How a nanobody fits a nucleoplasmin-like domain

The starting design is a nanobody that sets all three CDR loops against a nucleoplasmin-like domain-containing protein from flowering plants (Mesangiospermae). Every structure and binding outcome here is computed; none comes from an experiment.

Target sequence: MALPMEFWGVEVKAGQPLKVVPGEAKILHLSQASLGESKNSKSSDSVPLFVNFDGQKLVLGTLSPDKFPQLAFDLVFEKEFELSHNWKHGSVFFCGYMTVVQEGYPFAQIYILMEFIHQLDILCAWT

Starting nanobody: QVQLQESGGGLVQPGGSLRLSCAASGFAIILYIMSWVRQAPGEGREWVSSILNAGSRTYYADSVKGRFTIARDNVKNTLYLLMDSLKSDDTAVYYCARISLSRASFDSWGQGTQVTVSS

The two are predicted to dock like this:
Amino acid sequence: MALPMEFWGVEVKAGQPLKVVPGEAKILHLSQASLGESKNSKSSDSVPLFVNFDGQKLVLGTLSPDKFPQLAFDLVFEKEFELSHNWKHGSVFFCGYMTVVQEGYPFAQIYILMEFIHQLDILCAWT
Amino acid sequence: QVQLQESGGGLVQPGGSLRLSCAASGFAIILYIMSWVRQAPGEGREWVSSILNAGSRTYYADSVKGRFTIARDNVKNTLYLLMDSLKSDDTAVYYCARISLSRASFDSWGQGTQVTVSS
Repeated sequence: MALPMEFWGVEVKAGQPLKVVPGEAKILHLSQASLGESKNSKSSDSVPLFVNFDGQKLVLGTLSPDKFPQLAFDLVFEKEFELSHNWKHGSVFFCGYMTVVQEGYPFAQIYILMEFIHQLDILCAWT
Repeated sequence: QVQLQESGGGLVQPGGSLRLSCAASGFAIILYIMSWVRQAPGEGREWVSSILNAGSRTYYADSVKGRFTIARDNVKNTLYLLMDSLKSDDTAVYYCARISLSRASFDSWGQGTQVTVSS
């Protein structure tokens, strides 16, 4: 039985925190963040990525144009969270997958999701 | 430097109760699904319970449902397992573990804490 999985991706602009809502009975796997194109970026830029979730603000990681223009994550969110960054030279793109978690068989669904994402192991390269 | 450290195990009589704790360091547990897994002597590891990032849903193996309660304190970065109505079959080393969806596995484990239920 295949789980209903859907691709998810968002653009987050500097200084414009973006609220993400996975939806009723869904979980979102945040899989990757990437720097967008920039006309004026320096290779030495340091771009911390922030999440605000359940009352906590955390640094998810730091991108840089020359060494870490993208980062992989293995993070899960079951309710709304907020993404932000302060890179003045362009946007940061986040992507991942979203799936429905059924009440009657909860661990088996998480295990099936683990197997499905592992098999797909294709990071977001669109931008 | 991701570390998980379990505590609270011990010797208890059947029908007794214990509270296990798991202190996490090197990462924020709020960003992960956290789990308890146990291993009895000579047995494979058995999944016990899992809890979503903010605690909105909890999951239990049939063998412990109604007797065990998983909880998390994301501010203290600590995971708990409240065990009631303990049985001899619950004797095991209990591990706190972090789920990796991308690896389809538990990617970090503690050292474990021994729970012994004996008459």

Numbering runs sequentially along each chain, without an antibody scheme. In CDR1, Ile30 and Leu31 cover a hydrophobic patch that includes target Phe53, Leu58 and Phe77. CDR2 hydrogen-bonds to target Glu78, and its Arg57 forms a salt bridge with target Glu103. CDR3 hydrogen-bonds to target Asp74 and rests Leu101 against target His29, Val76 and a nearby helix. Each variant is built from, and compared with, the best design so far, called the incumbent.

N53P, in CDR2, gives a large predicted gain and joins the incumbent. Proline keeps the asparagine's contacts with target Phe53 and Val76 but gives up its hydrogen bonds to Val76 and Glu78, while binder Leu31 gains a backbone hydrogen bond to target Val76. Proline restricts the backbone, so it may hold the loop in a shape worth more than the lost bonds.

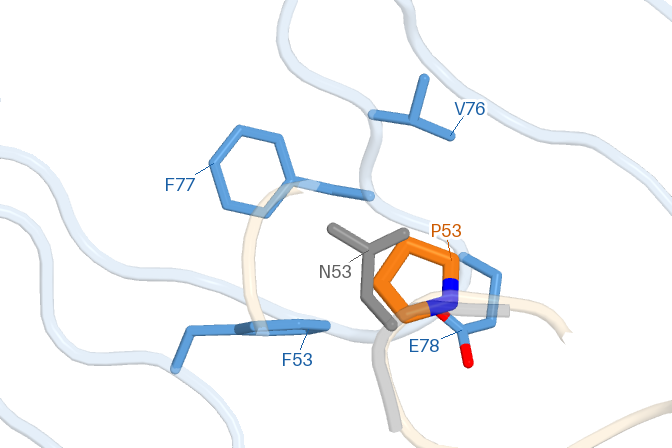
N53P beside target Phe53, Val76 and Glu78, with the old side chain gray, the new one orange and target residues blue. The close-ups each come from a single predicted structure, whose polar contacts are dashed; only those that persist from model to model count as bonds in the text.

G55H is predicted to weaken binding greatly. The backbone of binder Gly55 hydrogen-bonds to target Glu78, whereas the histidine variant cannot be placed reliably. This CDR2 position may need glycine's small size or unusual backbone angles.

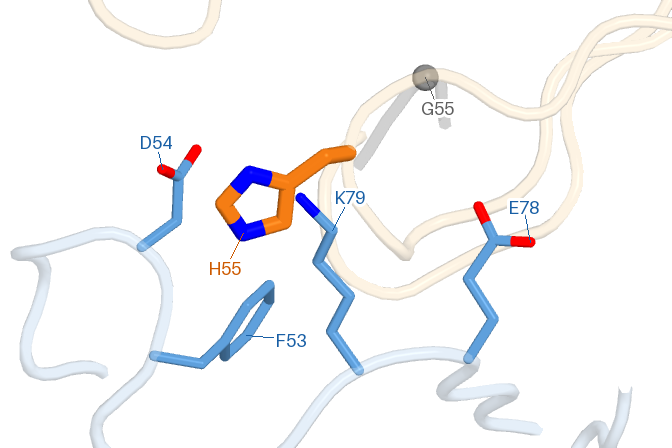
G55H near target Phe53, Asp54, Glu78 and Lys79.

With G55A+S56G+R57I, the modelled interaction gets much weaker, and its geometry is uncertain. Binder Arg57 now only grazes the target, so likelier causes are replacing Gly55 and removing the Ser56 hydroxyl, both hydrogen-bond partners of target Glu78.

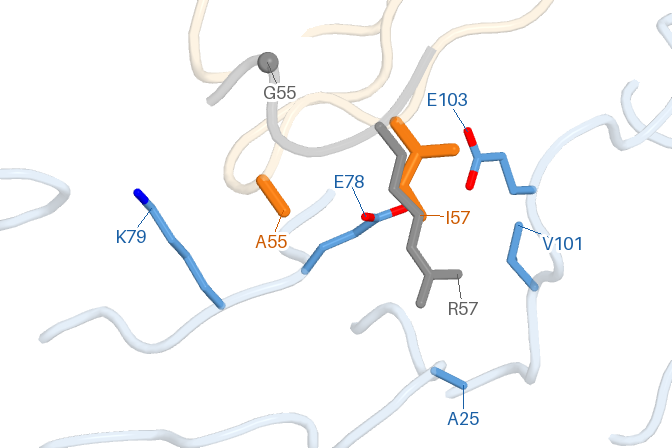
G55A and R57I with target Ala25, Glu78, Val101 and Glu103.

P53N+A54G+L101I brings a large predicted loss. Binder Asn53 recovers its hydrogen bond to target Val76, but Gly54 lacks the methyl group that touches target Phe53, Asp54 and Lys79. Binder Ile101 keeps leucine's contacts and adds target Leu113. Undoing the favorable proline probably contributes, though the effects cannot be separated.

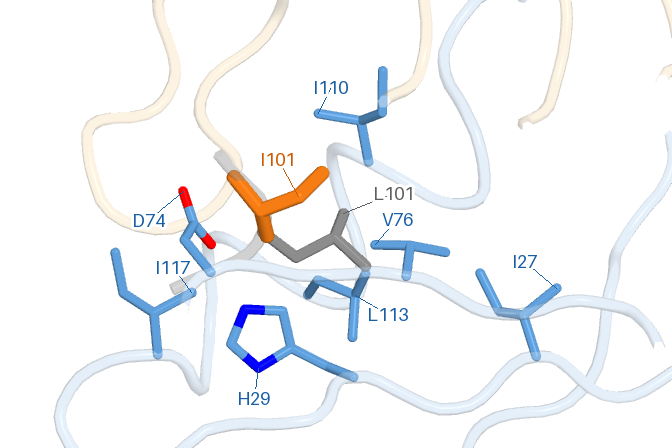
L101I among target His29, Val76, Ile110 and Leu113.

A54S+I99V is expected to reduce affinity. Binder Ser54 adds a hydrogen bond to target Glu78 but leaves target Phe53 and Asp54, and binder Gly55 loses its own bond to that glutamate. In CDR3, the shorter Val99 gives up target Ile110. Either mutation could be responsible.

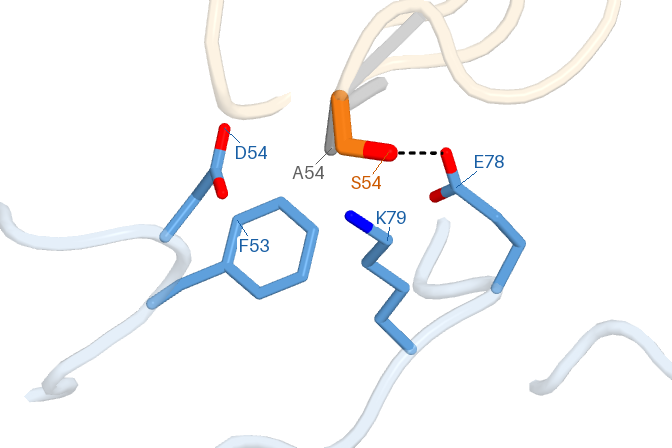
A54S beside target Phe53, Asp54, Glu78 and Lys79.

L101W leaves predicted binding about the same and is not kept. The CDR3 tryptophan retains leucine's contacts, reaches target Ile27 and Leu113, and hydrogen-bonds to target Tyr97. Losses elsewhere may offset this: binder Leu31 loses its hydrogen bond to target Val76, binder Ile33 leaves that valine, and framework Trp47 leaves target Phe107.

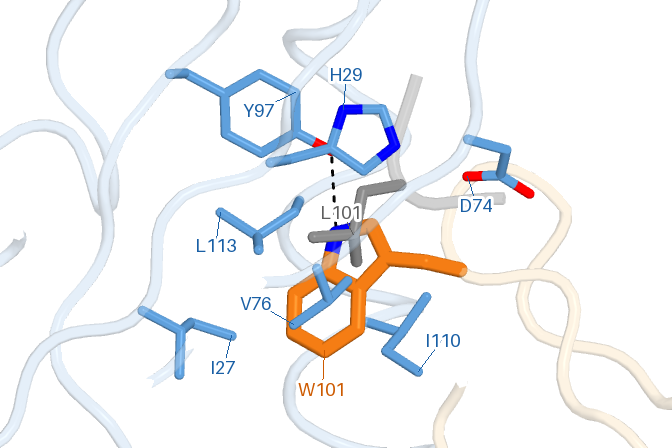
L101W with target Ile27, His29, Tyr97 and Leu113.

For L31K+G55S+Y59L, the predicted loss is large, and no dependable arrangement emerges. In the incumbent, Leu31 lies against target Leu58, Leu75 and Phe77, probably a poor home for a charged lysine. However, the binder also loses Gly55 and the Tyr59 ring that meets target Val101 and Pro106.

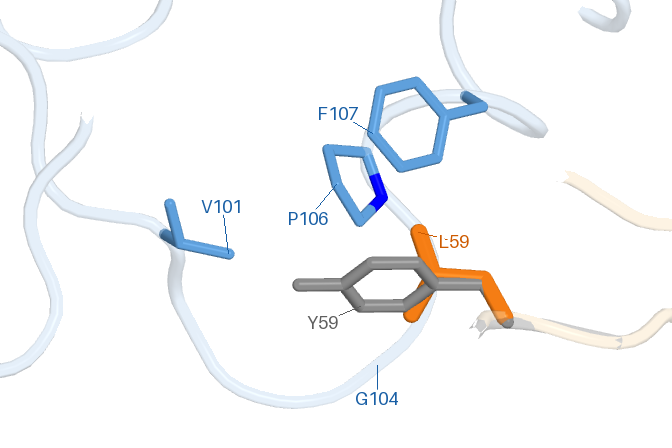
Y59L, laid onto the earlier design's pose, near target Val101, Pro106 and Phe107.

I30Y+S50K+P53V is expected to reduce affinity sharply, and its contacts cannot be trusted. Tyrosine may crowd target Phe53 and Gln56, where binder Ile30 sits, and valine removes proline's backbone constraint. Lysine also adds bulk and charge at binder position 50, whose serine has no consistent partner on the target.

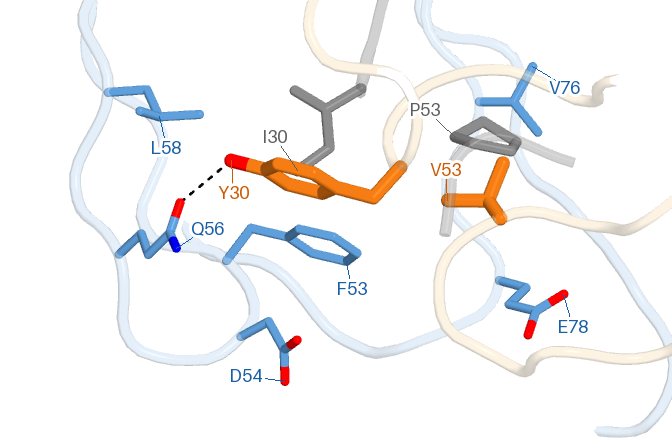
I30Y and P53V near target Phe53, Gln56, Leu58 and Val76.

S56K+R57V makes the modelled interaction weaker. Binder Lys56 bonds to target Glu78 through its backbone, where serine uses its hydroxyl, and binder Val57 settles against target Val101. Meanwhile CDR1 loses contact with target Leu75 and its hydrogen bond to Val76. A positive charge beside a glutamate evidently does not guarantee a salt bridge.

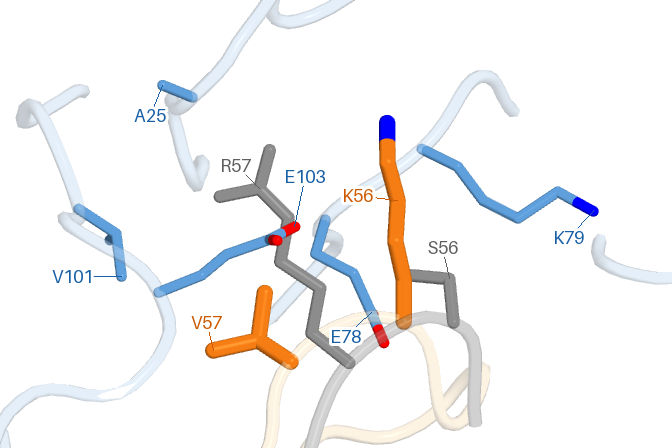
S56K and R57V beside target Glu78, Lys79 and Val101.

R57I alone produces no appreciable predicted change and is set aside. Arginine only brushes target Ala25 and Val101, while isoleucine contacts target Glu103. Binder Tyr59 trades target Pro106 for Tyr105 and Ile110. This tolerance suggests that G55A, S56G or both drive the earlier loss involving R57I.

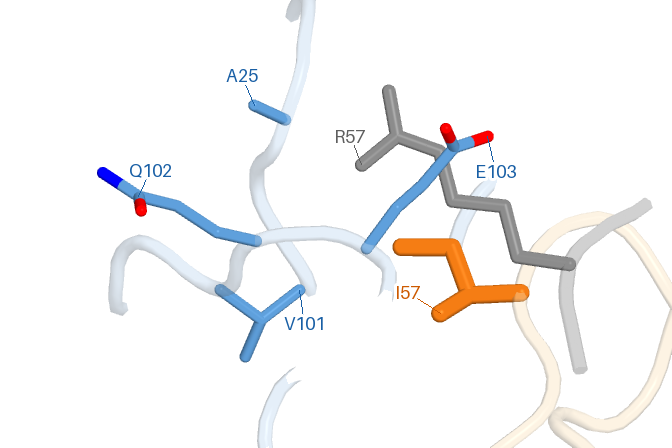
R57I near target Ala25, Val101 and Glu103.

With R57I+I99V, expected affinity stays level, so the incumbent remains. Binder Ile57, like arginine, hardly reaches the target. Binder Val99 exchanges target Ile110 for Met114, and binder Leu101 picks up target Met114 and Ile117. Since valine is tolerated here, A54S looks the likelier liability in A54S+I99V.

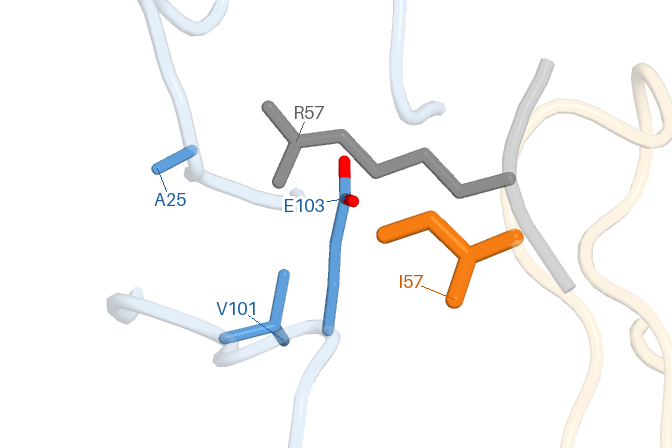
R57I with target Ala25, Val101 and Glu103.

L52F+L101W is predicted to strengthen binding, and both mutations are carried forward. Where binder Leu52 touches only target Glu78, phenylalanine also reaches Ile27, Val76 and Val101. Binder Trp101 again meets target Ile27 and hydrogen-bonds to Tyr97. Because L101W alone is neutral, the gain appears to require Phe52, either by itself or because the two rings cover this hydrophobic surface together.

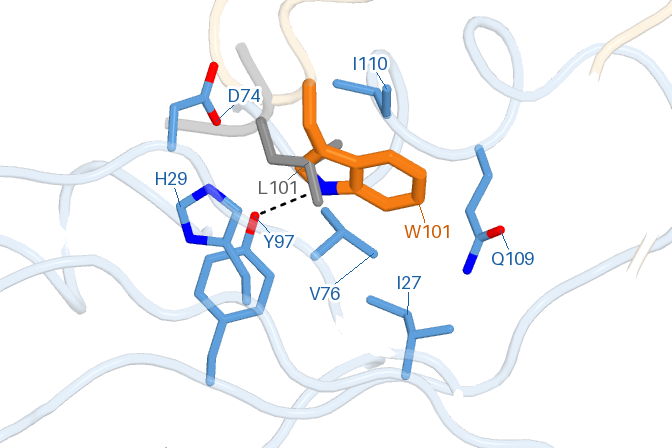
L101W among target Ile27, His29, Val76, Tyr97 and Ile110.

S102A+S105E, in CDR3, leaves the modelled interaction essentially unchanged and is not adopted. Binder Ala102 loses serine's side-chain hydrogen bond to target Asp74 but keeps the backbone one, so the hydroxyl seems dispensable. Binder position 105 only skims target Phe107 with either residue.

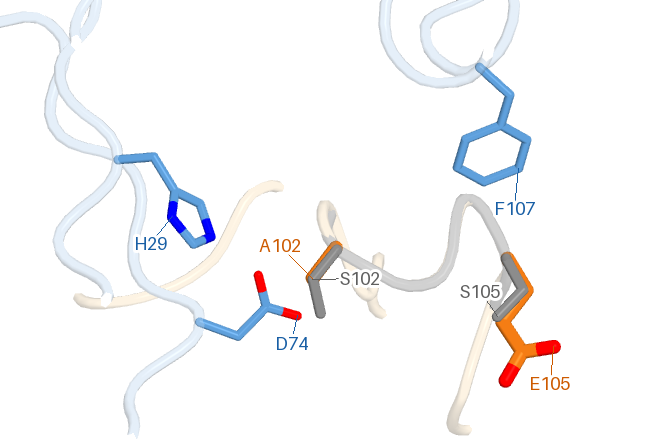
S102A and S105E with target His29, Asp74 and Phe107.

P53R+R57K causes a large predicted loss, with no reliable placement of the nanobody. In the incumbent, Pro53 rests on target Phe53, and Arg57 now lies against target Ala25, Glu78 and Val101. Lysine is a conservative replacement, so exchanging the rigid proline for a long, charged arginine is the more plausible cause.

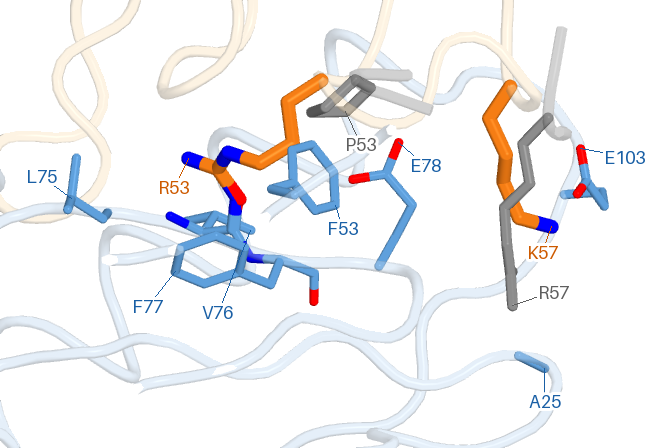
P53R and R57K near target Ala25, Phe53, Val76 and Glu78.

L31F+A54V+S56Y is predicted to weaken binding substantially, leaving the new contacts uncertain. All three mutations enlarge binder side chains already engaged with the target: Leu31 at target Phe77, Ala54 at target Phe53 and Lys79, and Ser56 at target Glu78. Crowding is a reasonable inference.

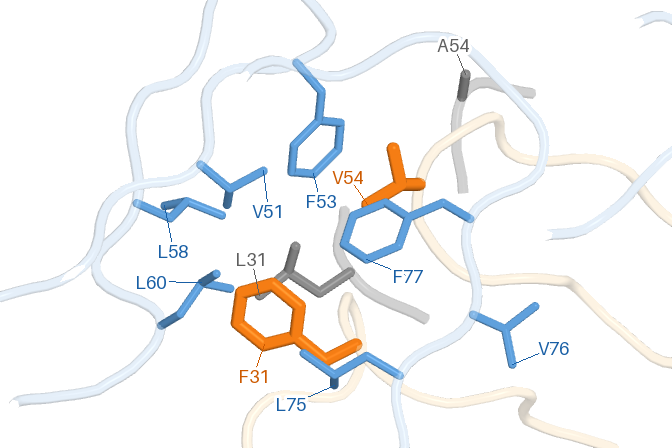
L31F and A54V near target Phe53, Leu58 and Phe77.

A54S+R57I+Y59H is expected to enhance affinity and becomes the incumbent. Binder Ser54 adds a hydrogen bond to target Glu78 and, unlike in A54S+I99V, keeps touching target Phe53. Binder Ile57 retains only target Glu78 of arginine's partners, and binder His59 keeps target Glu103 while leaving Val101. Serine may suit the loop better now that binder Phe52 is present, but no variant isolates its contribution or that of His59.

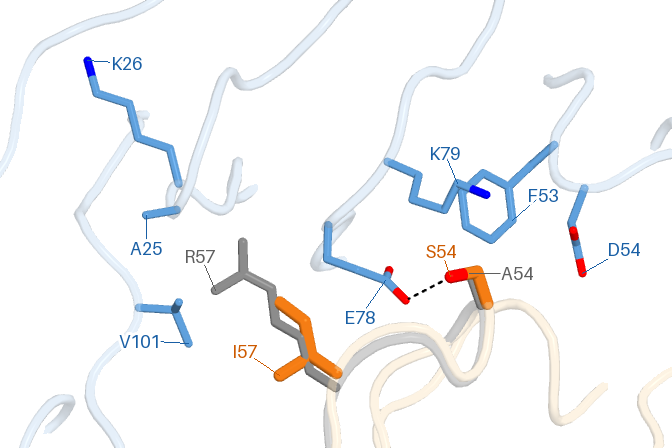
A54S and R57I beside target Phe53, Glu78, Lys79 and Val101.

The best design overall carries L52F+N53P+A54S+R57I+Y59H+L101W. It shows a large predicted gain over the start, with a confidently modelled interface.

Final nanobody: QVQLQESGGGLVQPGGSLRLSCAASGFAIILYIMSWVRQAPGEGREWVSSIFPSGSITHYADSVKGRFTIARDNVKNTLYLLMDSLKSDDTAVYYCARISWSRASFDSWGQGTQVTVSS

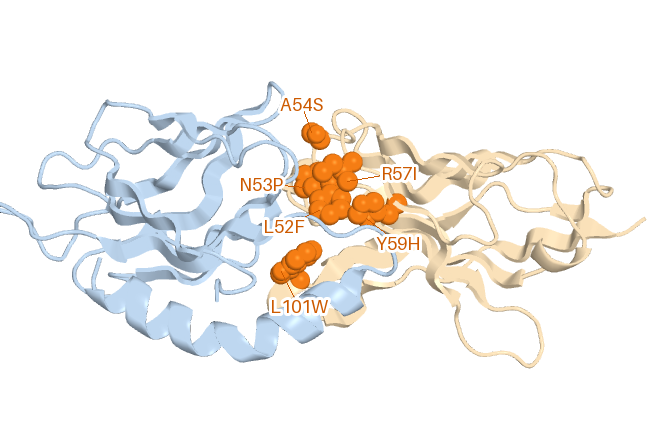
The final complex, with the target pale blue, the binder pale orange and side chains that differ from the start as orange spheres.

Against this target, the predictions favor a compact CDR2 gathered around target Glu78: proline at binder position 53, alanine or serine at 54 depending on context, glycine at 55 and serine at 56. They also favor pairing binder Phe52 and Trp101 over target Ile27 and Val76, keeping CDR3 backbone bonds to target Asp74, and retaining aliphatic binder residues 30 and 31 on target Phe53, Leu58 and Phe77. Binder positions 57, 99, 102 and 105 appear more forgiving. The changes to avoid, judged mostly from combined mutations, are replacing the binder's Pro53 or Gly55 and adding bulk or charge at its positions 31, 54 and 56.